# Editing a nanobody against a sigma-70 region 2 protein

The target is an RNA polymerase sigma-70 region 2 domain-containing protein from Eubacteriales.

Target sequence: MKPPLKMLIEKYRNNLYTAAFNVCKNAQDAEDVVQDTFLQYWSQKKEFETEQHIRAWLLRVAINKAKNKNNTFFQAKRVPAGGLYGNPGLPVGGVVRIV

Starting nanobody, numbered sequentially along the chain: QVQLQESGGGLVQAGGSLRLSCAASGSIDDDTLVGWYRQAPGKQRELVAHSLTELYIRYADSVKGRFTISRDNAKNTVYLQMNSLKPEDTAVYYCNAKRKDAYGDVESYWGQGTQVTVSS

Backbone model:
């Protein structure tokens, strides 16, 4: 099942924020974790059987991301997913020389 | 396939404002991740702002409080309002749209870019 993303955000954002904040103890980091969690949900291809499975997945991902905020060594070594946050490649439909 | 066309770039004095527009040839909805990127000479292209729904908007730290991304889904247009411009904002600005295809893979579409030059 794949409920509308806006519905999931409205329903679970505060729950995810509380879980993330309890781990990272930083309001801005917790807000970033919540946004990144929903972006990961949007970008992934997993099929969920129930909304409860979606909720559990969202919470697990948010908690893991909040733990990563506390571990700056781990974050410094990870290569971000380029398609969502990374530097873009060549523009589609044109030739652009990138030096 | 989505084609993106930026407009609204130009030369502006520091402290000034510009509004960039990005017209899309296809539908933009809440399941479309839209964004603005910029590339200054000799630097890598960087995220300026992106928006998935009106609920989730993220800005680069260097533009927070000065730039505002918005969208008009009825017009298939994305905007970037740029206020309090600084010479450091000088770059080519690119519109980007990301959406899922029929197989659930993320497809990314880019405009050709529009030049913004901020003089001191």
């Amino acid at each position: 099942m794949k409920p509308p993303l806006k519905m999931l955000i409205e329903k679970y954002r505060n729950n995810l924020y509380t879980a993330a904040f309890n781990v990272c103890k930083n309001a801005q980091d917790a807000e970033d974790v919540v946004q990144d969690t929903f972006l990961q949900y949007w970008s992934q291809k997993k099929e969920f059987e129930t909304e409860q499975h979606i909720r559990a997945w969202l919470l697990r991902v948010a908690i893991n991301k909040a733990k990563n905020k506390n571990n700056t060594f781990f974050q410094a070594k990870r290569v971000p997913a380029g398609g969502l946050y990374g530097n873009p490649g060549l523009p589609v439909g044109g030739v652009v020389r990138i030096v | 396939q989505v084609q993106l066309q930026e407009s609204g770039g130009g030369l502006v004095q520091a402290g000034g404002s510009l509004r960039l527009s990005c017209a899309a040839s296809g539908s933009i909805d809440d399941d479309t991740l839209v964004g603005w990127y910029r590339q200054a000479p000799g630097k890598q292209r960087e995220l300026v702002a992106h928006s998935l729904t009106e609920l989730y908007i993220r800005y680069a730290d260097s533009v927070k409080g000065r730039f505002t991304i918005s969208r008009d889904n009825a017009k298939n247009t994305v905007y970037l309002q740029m206020n309090s411009l600084k010479p450091e904002d000088t770059a080519v600005y690119y519109c980007n749209a990301k959406r899922k295809d029929a197989y659930g893979d993320v497809e990314s579409y880019w405009g050709q870019g529009t030049q913004v030059t901020v003089s001191s």

Every structure and outcome here is a computed prediction, not a laboratory measurement.

## Round 1

Is any binding benefit predicted from D31N/L33K? None: it is a liability, and the starting design remains the current lead.

In CDR1, Asp31 hydrogen-bonds to the target's Trp42, while Leu33 rests against its Leu39 and Trp42. The variant cannot be placed reliably. A charged lysine probably suits that hydrophobic patch poorly, though the edits are not tested separately.

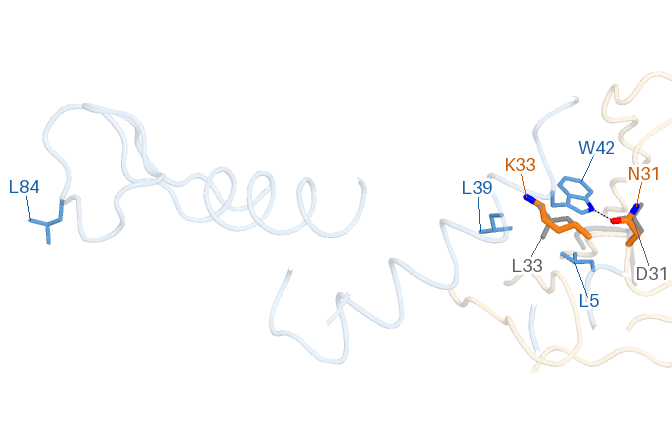
L33K and D31N with the target's Leu39 and Trp42, showing old side chains in gray, new ones in orange and target residues in blue. Throughout, dashed lines are the polar contacts of just the one model drawn; the discussion ignores those that don't recur across predictions.

## Round 2

What's the predicted verdict on E54W/R58H/S108M? Unfavorable: weaker binding.

In CDR2, Glu54 forms a salt bridge with the target's Lys6, and Arg58 pairs with its Asp32 and Asp36. Ser108, in CDR3, has no consistent partner. No dependable pose emerges, plausibly because tryptophan and mostly neutral histidine cannot replace those charges.

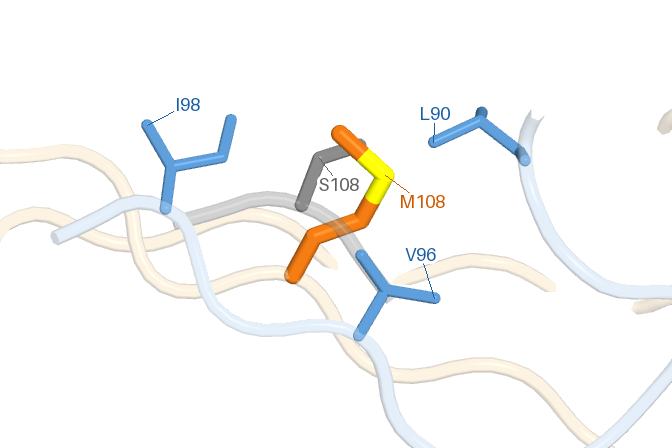
S108M with the target's Leu90, Val96 and Ile98.

## Round 3

Is the L33I/K98R variant predicted to be the better binder? No, it is comparable, so the current lead stands.

As the pose shifts, Ile33 keeps contact with the target's Trp42 but loses Leu39. In CDR3, Arg98 lies against the target's Trp42, whereas Lys98 met its Leu84. Both swaps preserve their chemistry, which may explain the tolerance.

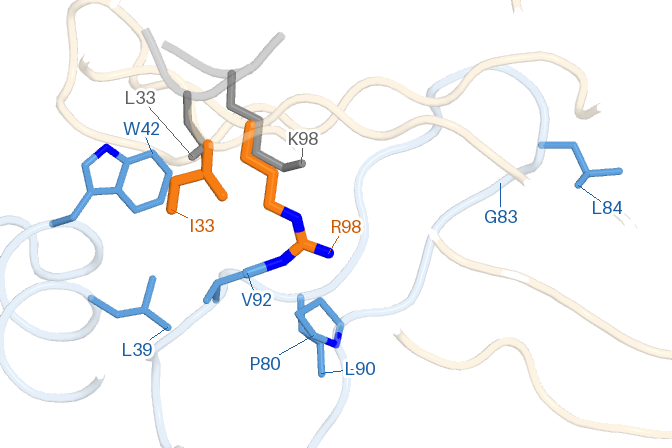
K98R and L33I with target residues including Leu39, Trp42 and Leu84.

## Round 4

Is modelled binding enhanced by G104E/D105W? No, it is diminished.

In CDR3, Gly104 only grazes the target's Ser43 and Lys45, while Asp105 forms a salt bridge with that lysine. The variant's placement is uncertain. Losing the charge pair could be responsible, as could losing glycine's flexibility.

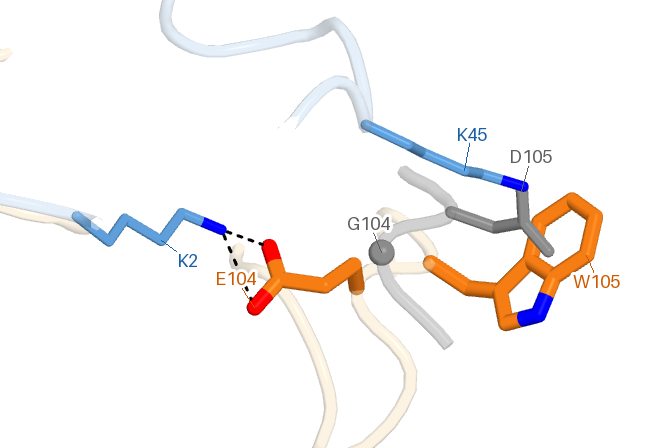
G104E and D105W with the target's Lys2 and Lys45.

## Round 5

How does Y56L alter predicted recognition of the target? Recognition improves, and this variant becomes the current lead.

Tyr56, in CDR2, sits against the target's helical residues Ile9, Val34, Gln35 and Phe38. Leucine keeps all but Val34. Since no contact is gained there, a smaller side chain may simply fit more comfortably.

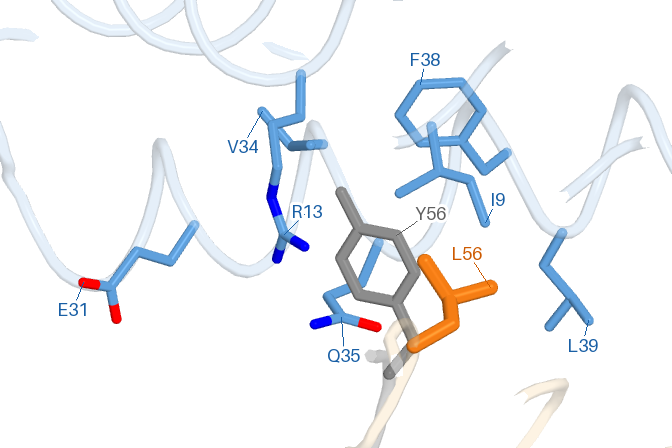
Y56L with target residues including Ile9, Val34, Gln35 and Phe38.

## Round 6

Does D105E hurt predicted binding? No, it is essentially unchanged, and Asp105 stays.

Glutamate preserves the salt bridge to the target's Lys45. The pose shifts, bringing the binder's Thr53 against the target's Leu5. A flexible lysine in a loop can apparently accommodate either length of acid.

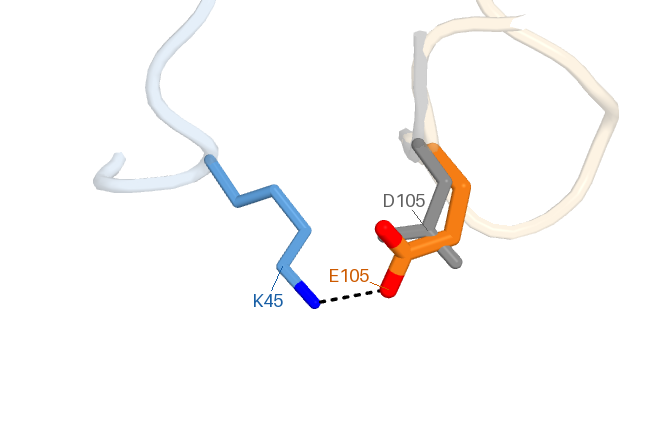
D105E with the target's Lys45.

## Round 7

Is any benefit expected from L52P? None: it is a severe liability.

Leu52, in CDR2, nestles against the target's Leu5, Leu39 and Trp42. With proline, no trustworthy pose is found. Proline has less hydrophobic reach and constrains the backbone, so it probably both uncovers this patch and distorts the loop.

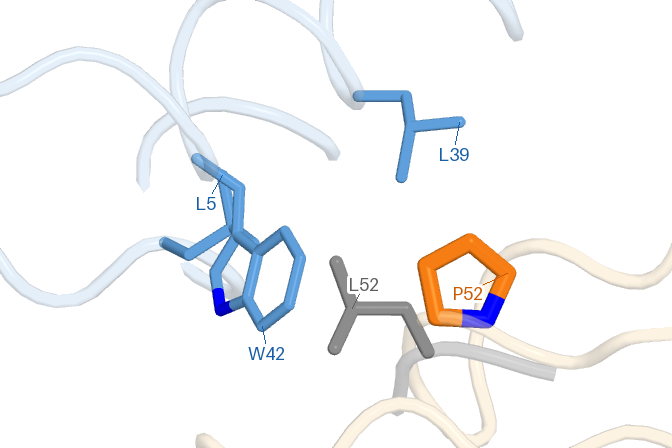
L52P laid onto the earlier design's pose, with the target's Leu5, Leu39 and Trp42.

## Round 8

What's the computed verdict on D31M/K100V? Unfavorable: weaker binding.

Lys100, in CDR3, lies along the target's Trp42 and hydrogen-bonds to the backbone of Trp42 and Gln44. Valine cannot make those side-chain bonds and, in a different pose, meets the target's Leu39 and Ser43. Met31 trades aspartate's bonds to the target's Trp42 for glancing contact. Lysine's lost bonds are a plausible cause, but neither edit is isolated.

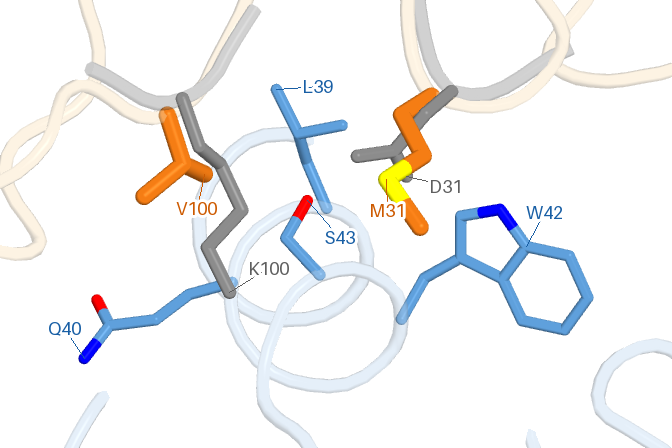
K100V and D31M with the target's Leu39, Trp42 and Ser43, the old binder laid onto the new pose.

## Round 9

Is the L55G variant predicted to bind better? No, it is predicted to bind worse.

Leu55, in CDR2, covers the target's Lys6, Ile9 and Glu10. Glycine retains only the backbone hydrogen bond to the target's Arg13. The pose shifts, and the binder's Lys100 loses its bond to the target's Gln44. Leucine's nonpolar bulk appears useful even beside charged residues, whose stems are hydrocarbon.

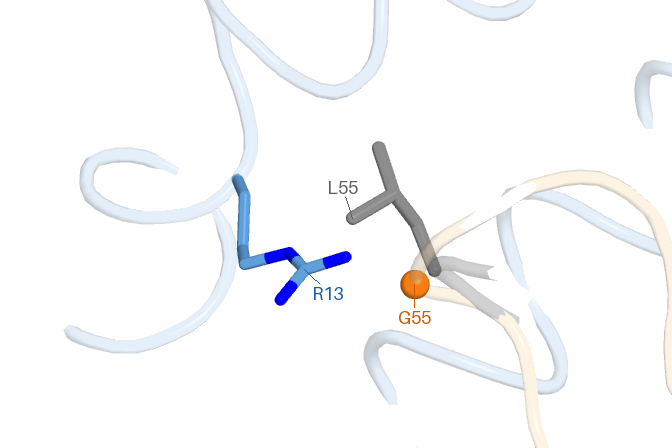
L55G with the target's Arg13, the old binder laid onto the new pose.

## Round 10

Does E54L/L56S enhance predicted binding? No, it diminishes it.

Leu54 gives up the salt bridge to the target's Lys6 and finds no lasting replacement. In the shifted pose, Ser56 hydrogen-bonds to the target's Gln35 but no longer reaches Ile9 or Phe38. Either loss could matter, though both variants lacking Glu54 fare worse.

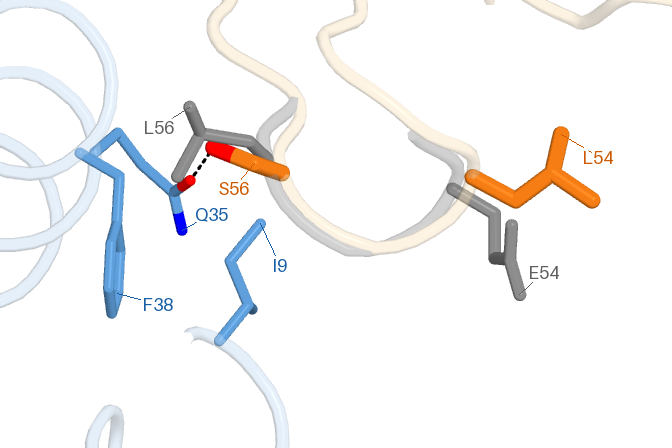
L56S and E54L with the target's Ile9, Gln35 and Phe38, the old binder laid onto the new pose.

## Round 11

How does K98E/Y103K change modelled recognition? It improves, and both CDR3 edits join the current lead.

Lys98 only brushes the target's Trp42. In a shifted pose, Glu98 forms a salt bridge with the target's Arg78, touches Pro80 and hydrogen-bonds to Ala81's backbone. The binder's Tyr37 and Arg45 also gain contacts nearby. Position 103 skims the target's Lys45 before and after, so the charge reversal seems the likelier contributor, although it is not tested alone.

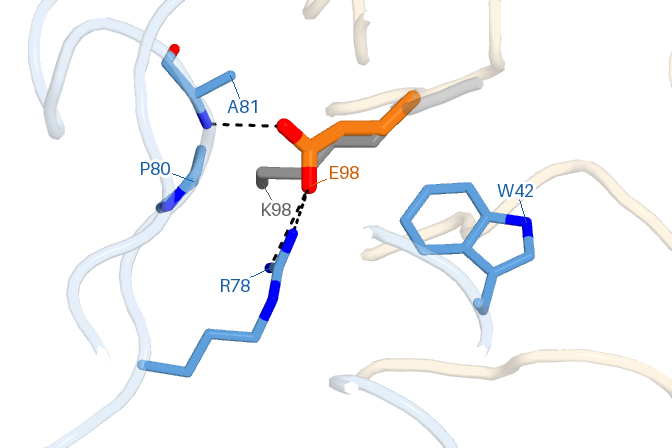
K98E with the target's Trp42, Arg78, Pro80 and Ala81, the old binder laid onto the new pose.

## Round 12

Is I57L/N96S expected to hurt binding? Yes, it is.

Position 57, in CDR2, keeps its backbone hydrogen bond to the target's Gln35. In CDR3, Ser96 loses asparagine's contact with the target's Pro80. The pose shifts, and the binder's Tyr37 leaves the target's Pro80 and Leu84. Loosening around that proline may contribute.

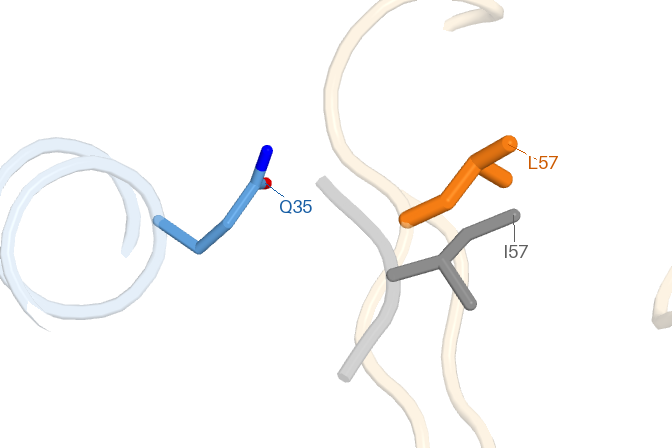
I57L with the target's Gln35.

## Round 13

Is any benefit predicted from D31E/K100R? No benefit and no harm, so neither edit is kept.

Glu31 keeps a backbone bond to the target's Trp42 and reaches its Leu5. Arg100 maintains lysine's bonds to the target backbone and adds Ser43, as befits another long hydrogen-bond donor. Losses at the binder's Val106, Ser108 and Tyr109 may offset these gains.

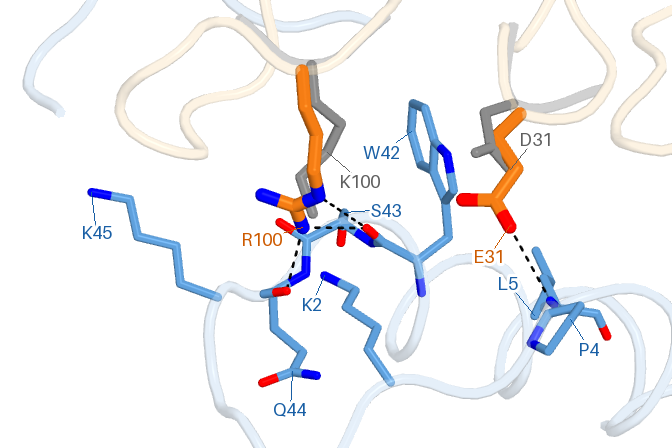
K100R and D31E with target residues including Leu5, Trp42, Ser43 and Gln44.

## Round 14

What's the modelled verdict on D31F? Favorable: stronger binding, and Phe31 enters the current lead.

Asp31's backbone bond to the target's Trp42 disappears, and phenylalanine makes no persistent contact. However, the binder's Thr32, His50 and Leu52 newly meet the target's Trp42, Leu39 and Phe38, respectively. The benefit seems indirect, and the contacts do not explain how it arises.

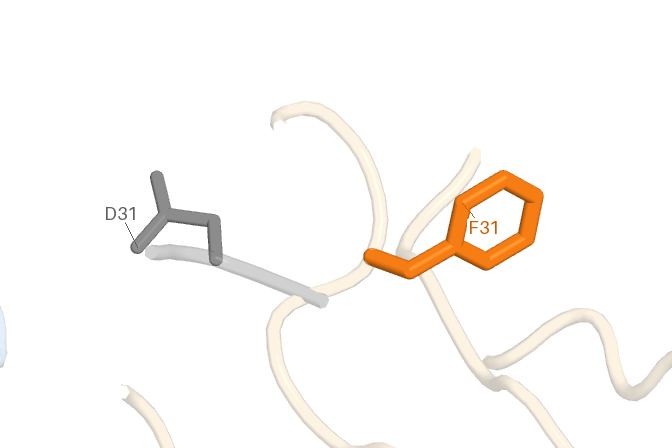
D31F, with the old binder laid onto the new pose and no target residue close enough to draw.

## Round 15

Is S108G predicted to make a better binder? No, a comparable one, and Ser108 stays.

Ser108 touches the target's Ala81 and shares a backbone hydrogen bond with its Val92. Glycine loses the bond and hardly reaches Ala81, while the binder's Asn96, Tyr109 and Trp110 also shed contacts. These peripheral interactions appear to contribute little.

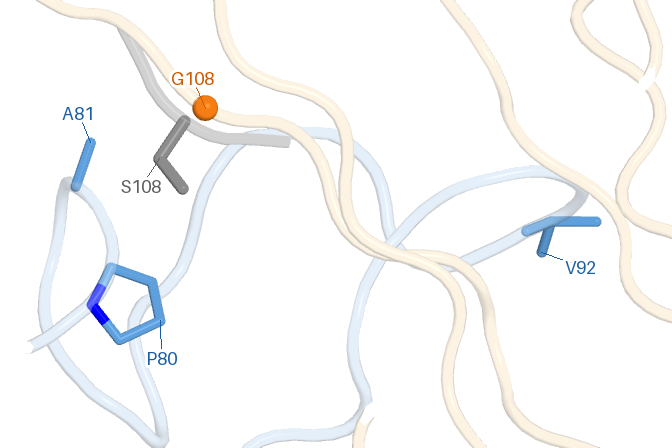
S108G with the target's Pro80, Ala81 and Val92.

## Round 16

Is computed binding enhanced by L56N/V106I/Y109L? Yes, and all three edits are carried forward.

Asn56 loses the target's Ile9 but stays against Gln35 and Phe38, adding a hydrogen bond to Gln35's backbone. In CDR3, Ile106 keeps the target's Trp42 and Ser43 while leaving Ala81 and Val96, and Leu109 loses tyrosine's contact with the target's Pro91. The pose shifts, and the binder's framework Lys64 pairs with the target's Asp32. No single edit can take the credit.

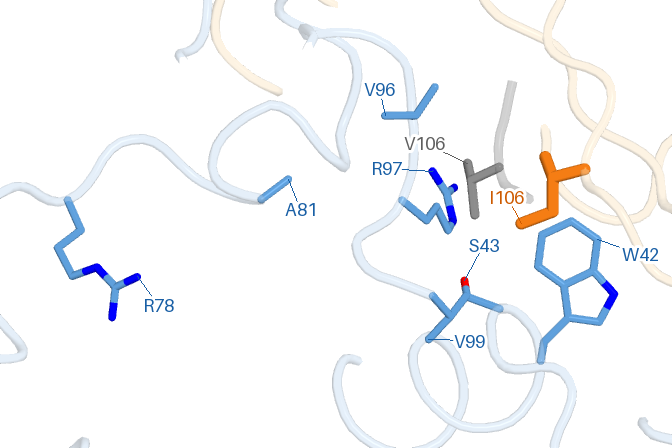
V106I with target residues including Trp42, Ser43, Ala81 and Val96.

## What this target wants from a binder

The best design carries D31F/Y56N/K98E/Y103K/V106I/Y109L. It is predicted to bind far better than the start, with a confidently modelled interface.

Final sequence: QVQLQESGGGLVQAGGSLRLSCAASGSIDDFTLVGWYRQAPGKQRELVAHSLTELNIRYADSVKGRFTISRDNAKNTVYLQMNSLKPEDTAVYYCNAERKDAKGDIESLWGQGTQVTVSS

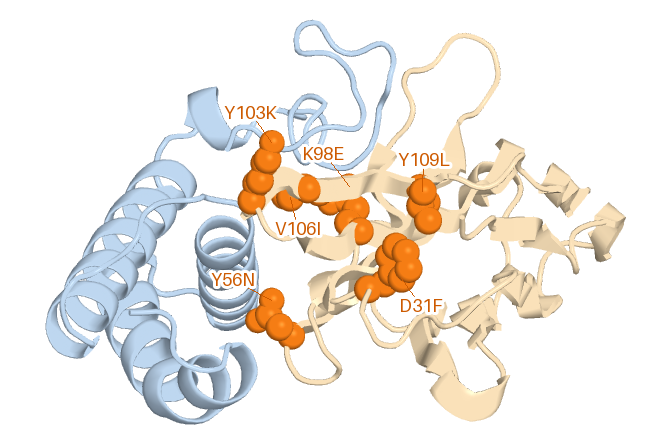
The final complex, with the target pale blue, the binder pale orange and side chains that differ from the start as orange spheres.

The predictions favor nonpolar cover for the target's helices. The binder's Leu33, Leu52 and Ile106 gather around the target's Trp42, and Leu55 covers its Ile9. Beside the target's Gln35 and Phe38, binder position 56 does well with medium-sized leucine or, alongside other edits, asparagine.

Around this core, they favor complementary charges. The binder's Glu54 faces the target's Lys6, Arg58 faces Asp32 and Asp36, and an acid at 105 faces Lys45. The binder's Glu98 ends up paired with the target's Arg97 rather than Arg78, so its exact partner is less certain. Binder position 100 suits a long donor, lysine or arginine, that reaches the target backbone at Trp42 and Gln44.

The clearest things to avoid are proline at binder position 52 and glycine at 55. Combined edits also caution against lysine at 33, valine at 100 and removing the charges at 54, 58 or 105.